# Shaping a nanobody against DNAJC24

The target was DNAJC24 isoform 5 from Catarrhini, possibly just one domain of it.

Target sequence: MMAVEQMPKKDWYSILGADPSANISDLKQKYQKLILMYHPDKQSTDVPAGTVEECVQKFIEIDQAWKILGNEETKREYDLQRCGS

Starting nanobody, numbered sequentially rather than by an antibody scheme: EVQLVESGGGLVQAGGSLRLFCAASGFTVSDVGIAWLRQAPGKRREWVALILRSGRIHYADSVKDRFTISRDNAKNTVSLQMNSLKPEDTAIYFCARLGPYYSLLWGQGTQVTVSS

The predicted pose of the binder on its target:
Amino acid sequence: MMAVEQMPKKDWYSILGADPSANISDLKQKYQKLILMYHPDKQSTDVPAGTVEECVQKFIEIDQAWKILGNEETKREYDLQRCGS
Amino acid sequence: EVQLVESGGGLVQAGGSLRLFCAASGFTVSDVGIAWLRQAPGKRREWVALILRSGRIHYADSVKDRFTISRDNAKNTVSLQMNSLKPEDTAIYFCARLGPYYSLLWGQGTQVTVSS
Repeated sequence: MMAVEQMPKKDWYSILGADPSANISDLKQKYQKLILMYHPDKQSTDVPAGTVEECVQKFIEIDQAWKILGNEETKREYDLQRCGS
Repeated sequence: EVQLVESGGGLVQAGGSLRLFCAASGFTVSDVGIAWLRQAPGKRREWVALILRSGRIHYADSVKDRFTISRDNAKNTVSLQMNSLKPEDTAIYFCARLGPYYSLLWGQGTQVTVSS
């Protein structure tokens, strides 16, 4: 919706649909819901062409977000960087 | 106990070929989707090839017609044949299980370096 140039590209919290103040337990619940939703093998074989590619892209992005936000140390490092310090 | 181990990386000249292997233990490769991902220095991790549980295969546009993913159910491995390699293909390559569980399971990765 907004122009991409000045916005953070794919903030990990927004990829999980979570508030930046969410704790790891809340982030895990968001992650688990999303990973099941976008699992490429869960898609019907009758889906339009390209649907699997879109789902695998989302699945990977969701997992990458969790690799950062699901660990206290990496989350702390990310939070410092995302504030533009 | 559930684990993926990548191998076959190395240094190769541009235009050359490499074959990567992903050995699975603790699960059967044909029961899940398996993807090859790569991460170049300073870039985000990206998918390059995918073989779904059904056997359907997908490639990222950047590697289509140069890379071939295959599954060997007898050895419980997935491989990635990489031909016509370019310096832009330099990255750490990971295989990943797209299982029904909470997270992607990744291996530790294998370095591929393509020199010009």

Every structure and outcome here comes from a computer's prediction of the interface, and none was measured in a lab.

Step 1. L98S was disfavored by the calculation. The binder's L98, in CDR3, had rested against target P40 and F59 while its backbone hydrogen-bonded to H39. With serine, the nanobody could not be placed reliably, probably because a small polar side chain cannot cover those nonpolar rings. Leucine stayed.

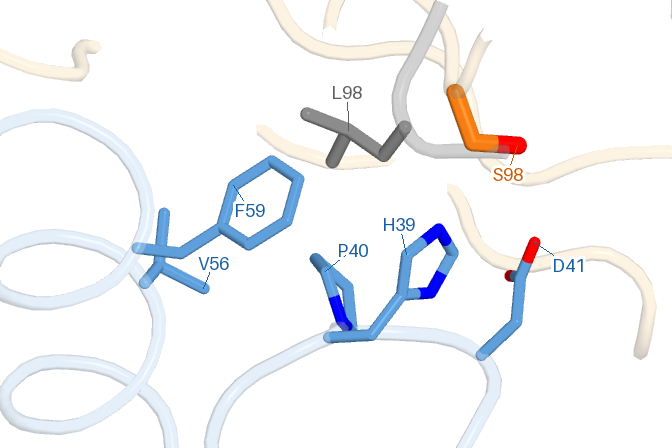
L98S near H39, P40 and F59, with the old side chain gray, the new one orange and target residues blue. The close-ups each come from a single predicted structure, whose polar contacts are dashed; the text counts only contacts that most of the models share.

Step 2. D31S/G33A/G99D/P100M improved the modelled interface and was carried forward. In CDR3, proline 100 had only grazed target L36, H39 and K42, whereas the longer, flexible methionine settled against them. Binder positions 33 and 99 lost backbone hydrogen bonds to target D41 and H39 respectively, and position 31 still made no steady contact. Methionine is a plausible contributor, though the substitutions came together.

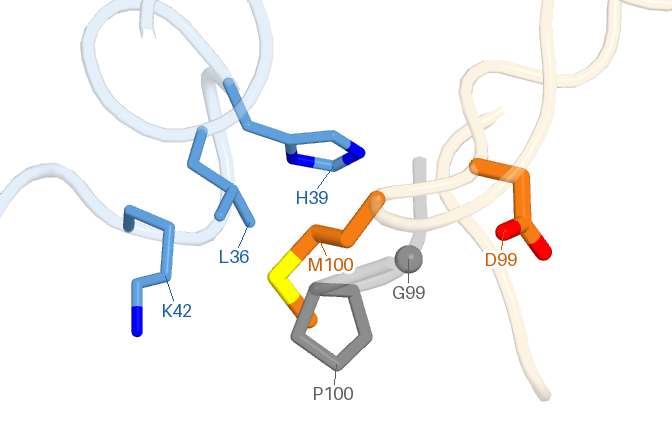
P100M and G99D with target L36, H39 and K42.

Step 3. M100Y left the prediction essentially unchanged. Tyrosine kept target H39 and K42 but exchanged L36 for D41, apparently an even trade. The best design so far retained methionine.

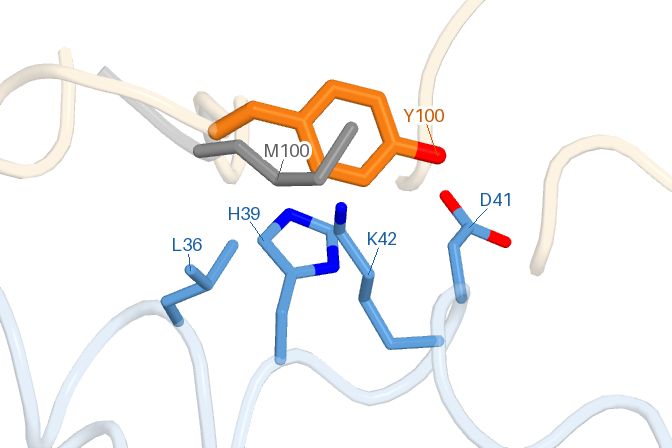
M100Y with target L36, H39, D41 and K42.

Step 4. Y59E/L98S brought a predicted loss and was dropped. No dependable binding arrangement emerged. The binder's Y59, in CDR2, had only brushed target E53, where a glutamate might be repelled, but L98S had already been enough to unsettle the starting design.

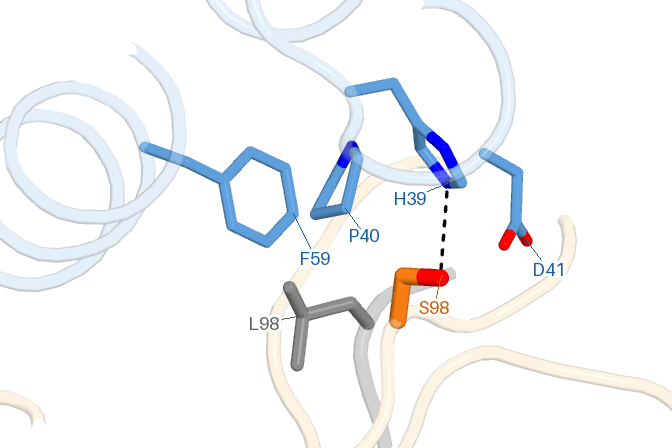
L98S with target H39, P40, D41 and F59.

Step 5. With R53N/M100A, the modelled interaction got weaker, and neither substitution was kept. The binder's R53, in CDR2, had lain against target D41 and hydrogen-bonded to it through the backbone, while M100 covered L36, H39 and K42. Shortening both may have removed too much contact, though the resulting placement was too uncertain to say.

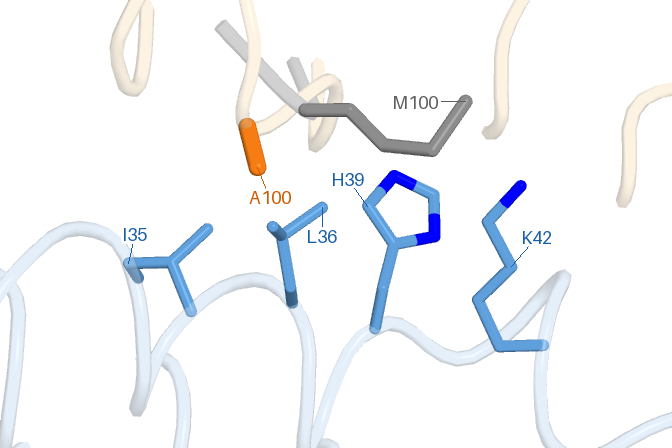
M100A with target I35, L36, H39 and K42.

Step 6. L52R/Y102E was favored and became the best design so far. In CDR2, leucine 52 had simply leaned on target P40. Arginine hydrogen-bonded to the backbone of P40, Q43 and S44, a natural job for a long hydrogen-bond donor beside a loop. Position 102 remained peripheral. The nanobody also shifted, bringing its L104 onto target I60 and its H58 off E53, so arginine cannot take sole credit.

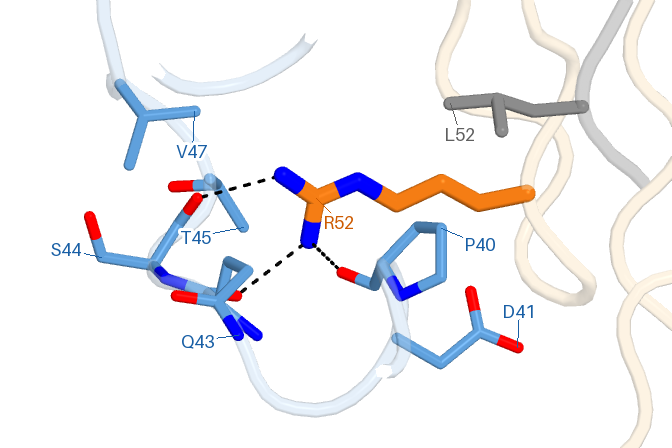
L52R with target P40, D41, Q43 and S44.

Step 7. S103G gave a predicted gain and was kept. Both serine and glycine at this CDR3 position touched the target only lightly, around Y31 and D63. The nanobody moved again: its H58 regained the hydrogen bond to target E53 and W47 reached I60, although R52 lost S44. Removing the side chain may have let the loop sit more comfortably.

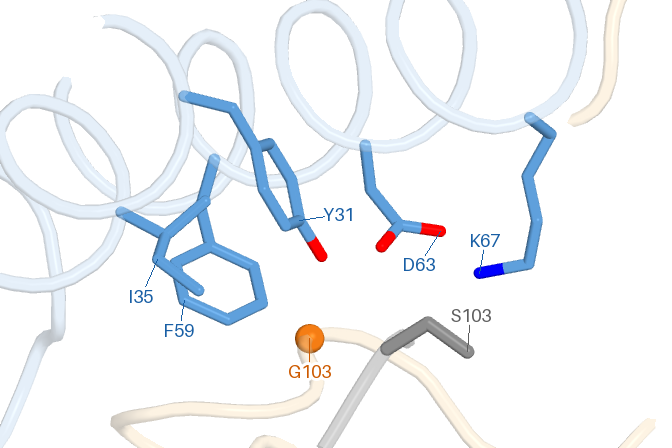
S103G with target Y31, I35, F59 and D63.

Step 8. Under A33R/H58F, the modelled interface deteriorated sharply, leaving no trustworthy placement. The small A33 in CDR1 had sat at the edge of target H39, P40 and D41, where arginine may not fit. Phenylalanine, meanwhile, could not reproduce histidine's hydrogen bond to target E53. Both were discarded.

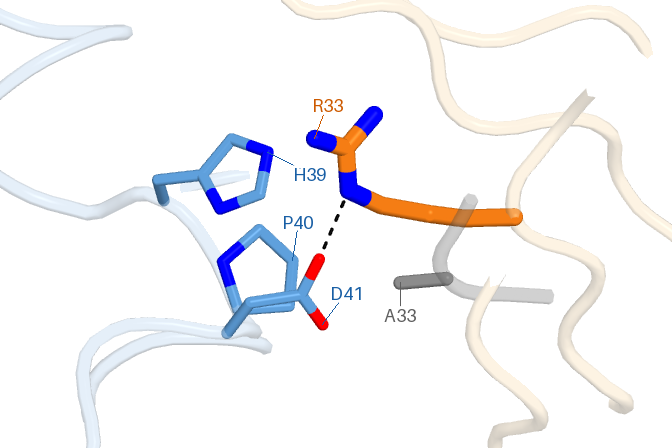
A33R with target H39, P40 and D41.

Step 9. R53M/L104Q caused a large predicted loss and was set aside. Binder position 53 kept its backbone bond to target D41. In CDR3, glutamine 104 added a hydrogen bond to D63 but lost leucine's contact with F59 and backbone bond to K67. Even a new salt bridge from binder R52 to target D41 did not compensate, suggesting that nonpolar contact at 104 mattered more.

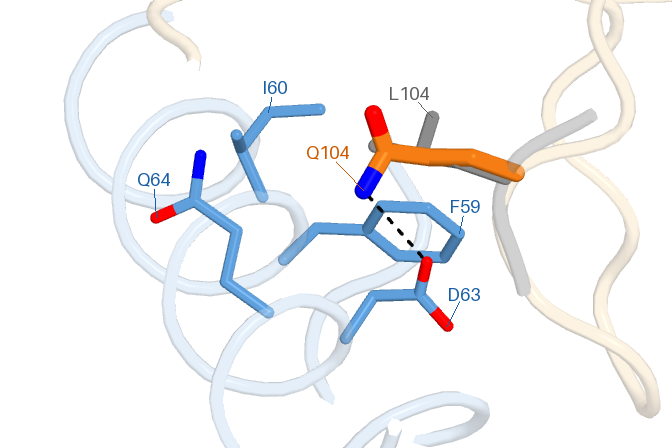
L104Q with target F59, I60 and D63.

Step 10. The calculation disfavored L98F/D99P, so neither went forward. Phenylalanine preserved leucine's contacts and added target V56, while position 99 stayed marginal. Elsewhere, binder H58 lost its hydrogen bond to target E53, and W47 moved from I60 to A49 and V52. The bulkier ring or the rigid proline may have nudged the interface out of alignment.

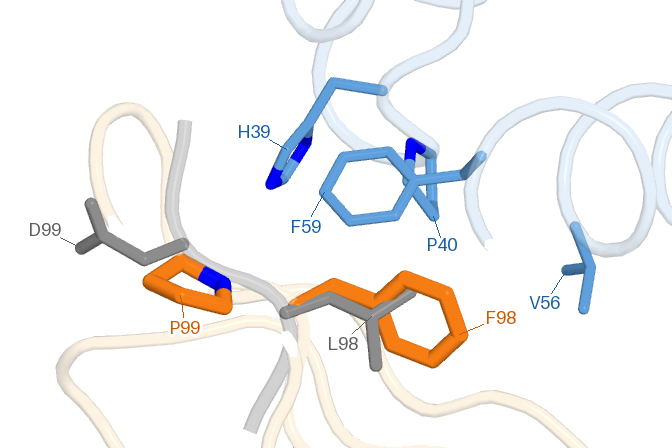
L98F and D99P with target H39, P40, V56 and F59.

Step 11. L98I/M100Y weakened the modelled interaction and was not adopted. Isoleucine matched leucine's contacts with target H39, P40 and F59, and tyrosine matched methionine's except for D41. Other contacts even appeared, so the contacts offer no clear explanation.

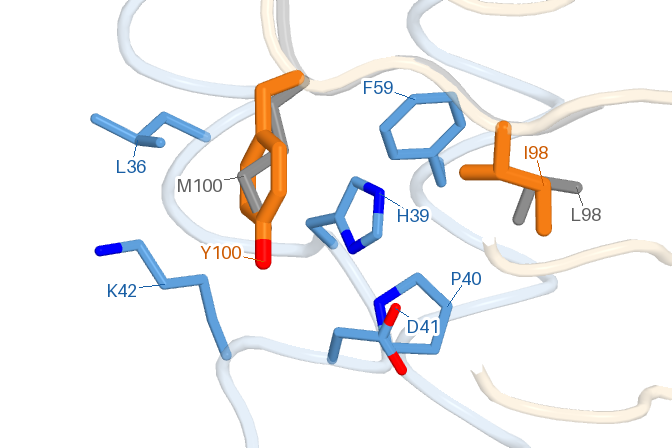
M100Y and L98I with target L36, H39, P40, K42 and F59.

Step 12. With H58W/L104V, the modelled interaction got stronger, and both were carried forward. In CDR2, tryptophan gave up target E53 but spread its broad ring across T45, V47 and V52 and hydrogen-bonded to the V47 backbone. Valine retained leucine's contacts with target F59, I60, D63 and K67, and framework L37 gained I60. Tryptophan's new reach looks the likelier cause, but it was not tested alone.

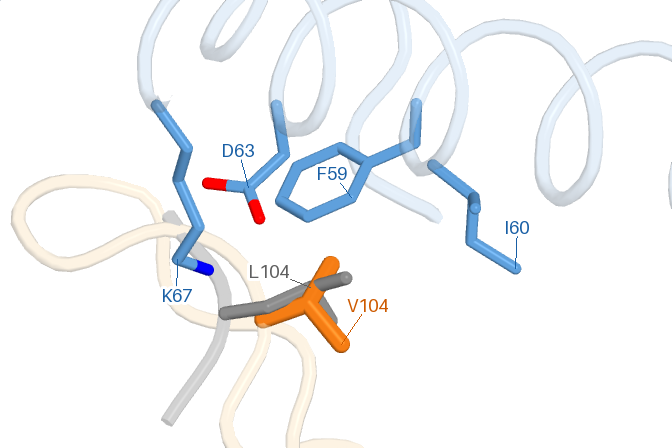
L104V with target F59, I60, D63 and K67.

Step 13. G103A was strongly disfavored, and glycine stayed. With just a methyl group added, the residue no longer brushed target I35 and F59, and neighboring binder V104 lost both its I60 contact and its backbone bond to K67. Together with step 7, this suggests that the loop needed glycine's small size or backbone freedom.

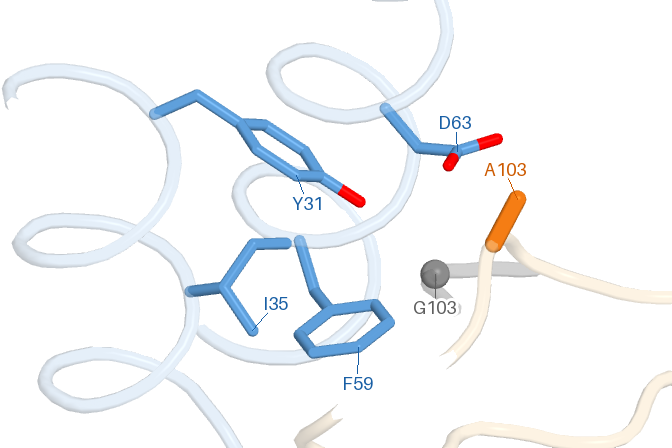
G103A with target Y31, I35, F59 and D63.

Step 14. W58V/V104K produced a steep predicted loss and was rejected. The complex could not be modelled with confidence. Valine lacks tryptophan's reach and its hydrogen-bond donor for the target's V47 backbone, while lysine would bring a charge beside nonpolar F59 and I60. Either could have been responsible.

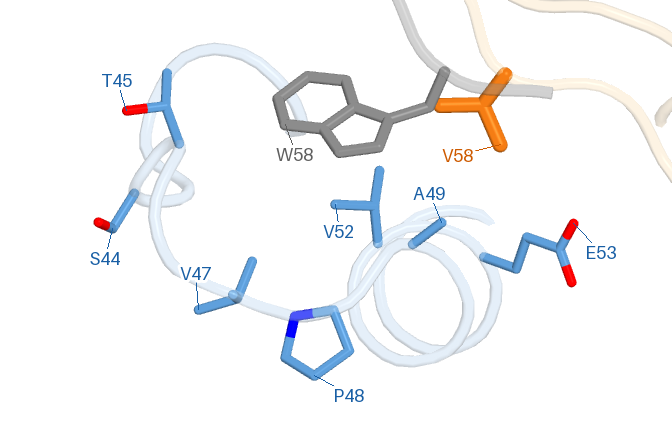
W58V with target T45, V47 and V52.

Step 15. M100Y, tried on the best design so far, made the modelled interface deteriorate. Tyrosine now lay against target I35 and L36, abandoning H39 and K42. The same substitution had been neutral in step 3, so the rigid ring's fit apparently depended on its surroundings. Methionine remained.

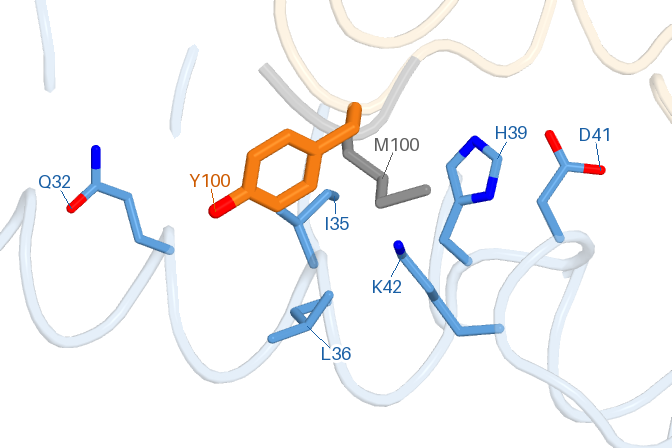
M100Y with target I35, L36, H39 and K42.

Step 16. R52L/D99S/M100L/V104I made the modelled interaction much weaker and was abandoned. The new residues at 99, 100 and 104 kept their predecessors' contacts. Leucine 52, however, could not hydrogen-bond to the backbone of target P40 and Q43, and binder R53 lost its bond to D41. That points toward the missing arginine without isolating it.

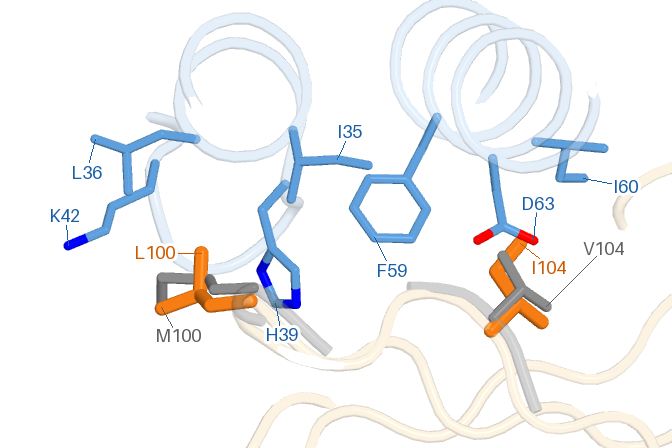
V104I and M100L with target L36, H39, K42, F59, I60 and D63.

Step 17. A33Y/W58T/G103Y/V104F was heavily disfavored, with no credible docking, and nothing was retained. It put aromatic rings where small binder residues had faced target H39, Y31 and I60, and removed the tryptophan covering T45, V47 and V52. Crowding and lost contact are both plausible causes.

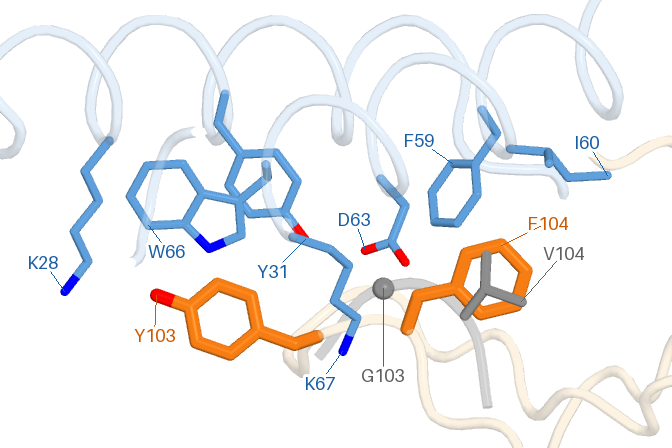
V104F and G103Y with target Y31, F59, I60, D63 and K67.

Step 18. After R52Y/M100V, the modelled interface deteriorated markedly, and the pair was dropped. Tyrosine still hydrogen-bonded to the backbone of target P40 but lost Q43 and D41, and binder R53 again lost its D41 bond. The shorter valine traded target K42 for I35. Both changes seem to have loosened the hold on this stretch of the target.

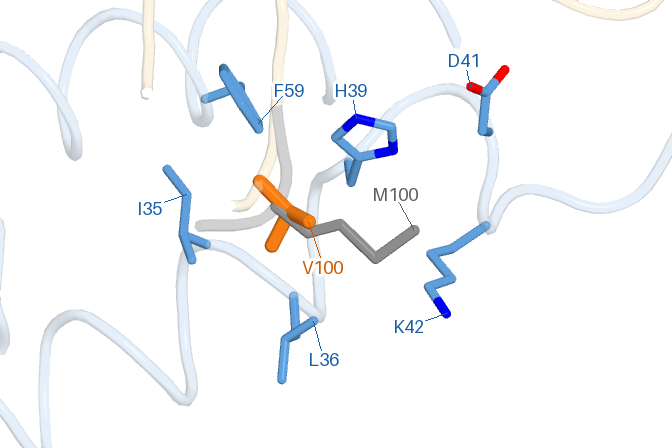
M100V with target I35, L36, H39 and K42.

The best design overall came from step 12 and carried D31S/G33A/L52R/H58W/G99D/P100M/Y102E/S103G/L104V. Its interface was confidently predicted and far more favorable than the starting one.

Final sequence: EVQLVESGGGLVQAGGSLRLFCAASGFTVSSVAIAWLRQAPGKRREWVALIRRSGRIWYADSVKDRFTISRDNAKNTVSLQMNSLKPEDTAIYFCARLDMYEGVLWGQGTQVTVSS

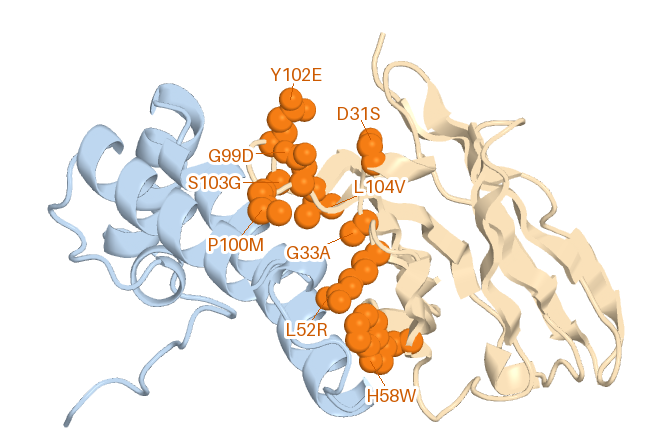
The final complex, with the target pale blue, the binder pale orange and side chains that differ from the start as orange spheres.

The predictions favor a binder that covers this target's nonpolar helical surface while hydrogen-bonding to the neighboring loop. In CDR3, that means leucine at 98 against target P40, V56 and F59, flexible methionine at 100 along L36, H39 and K42, and a compact nonpolar residue such as valine at 104 against F59 and I60, with glycine just before it. In CDR2, they favor arginine at 52 for the target's P40 and Q43 backbone, R53 beside D41, and tryptophan at 58 over T45, V47 and V52. Framework L37 and W106 add nonpolar contact with target I60, and W47 with V52 and V56.

The clearest things to avoid, by these calculations, are serine at 98, even a small side chain at 103, and tyrosine at 100 in the final design. Bulk at 33, polar or charged residues at 104, and replacing R52, R53 or W58 were also disfavored, though only in combination with other substitutions.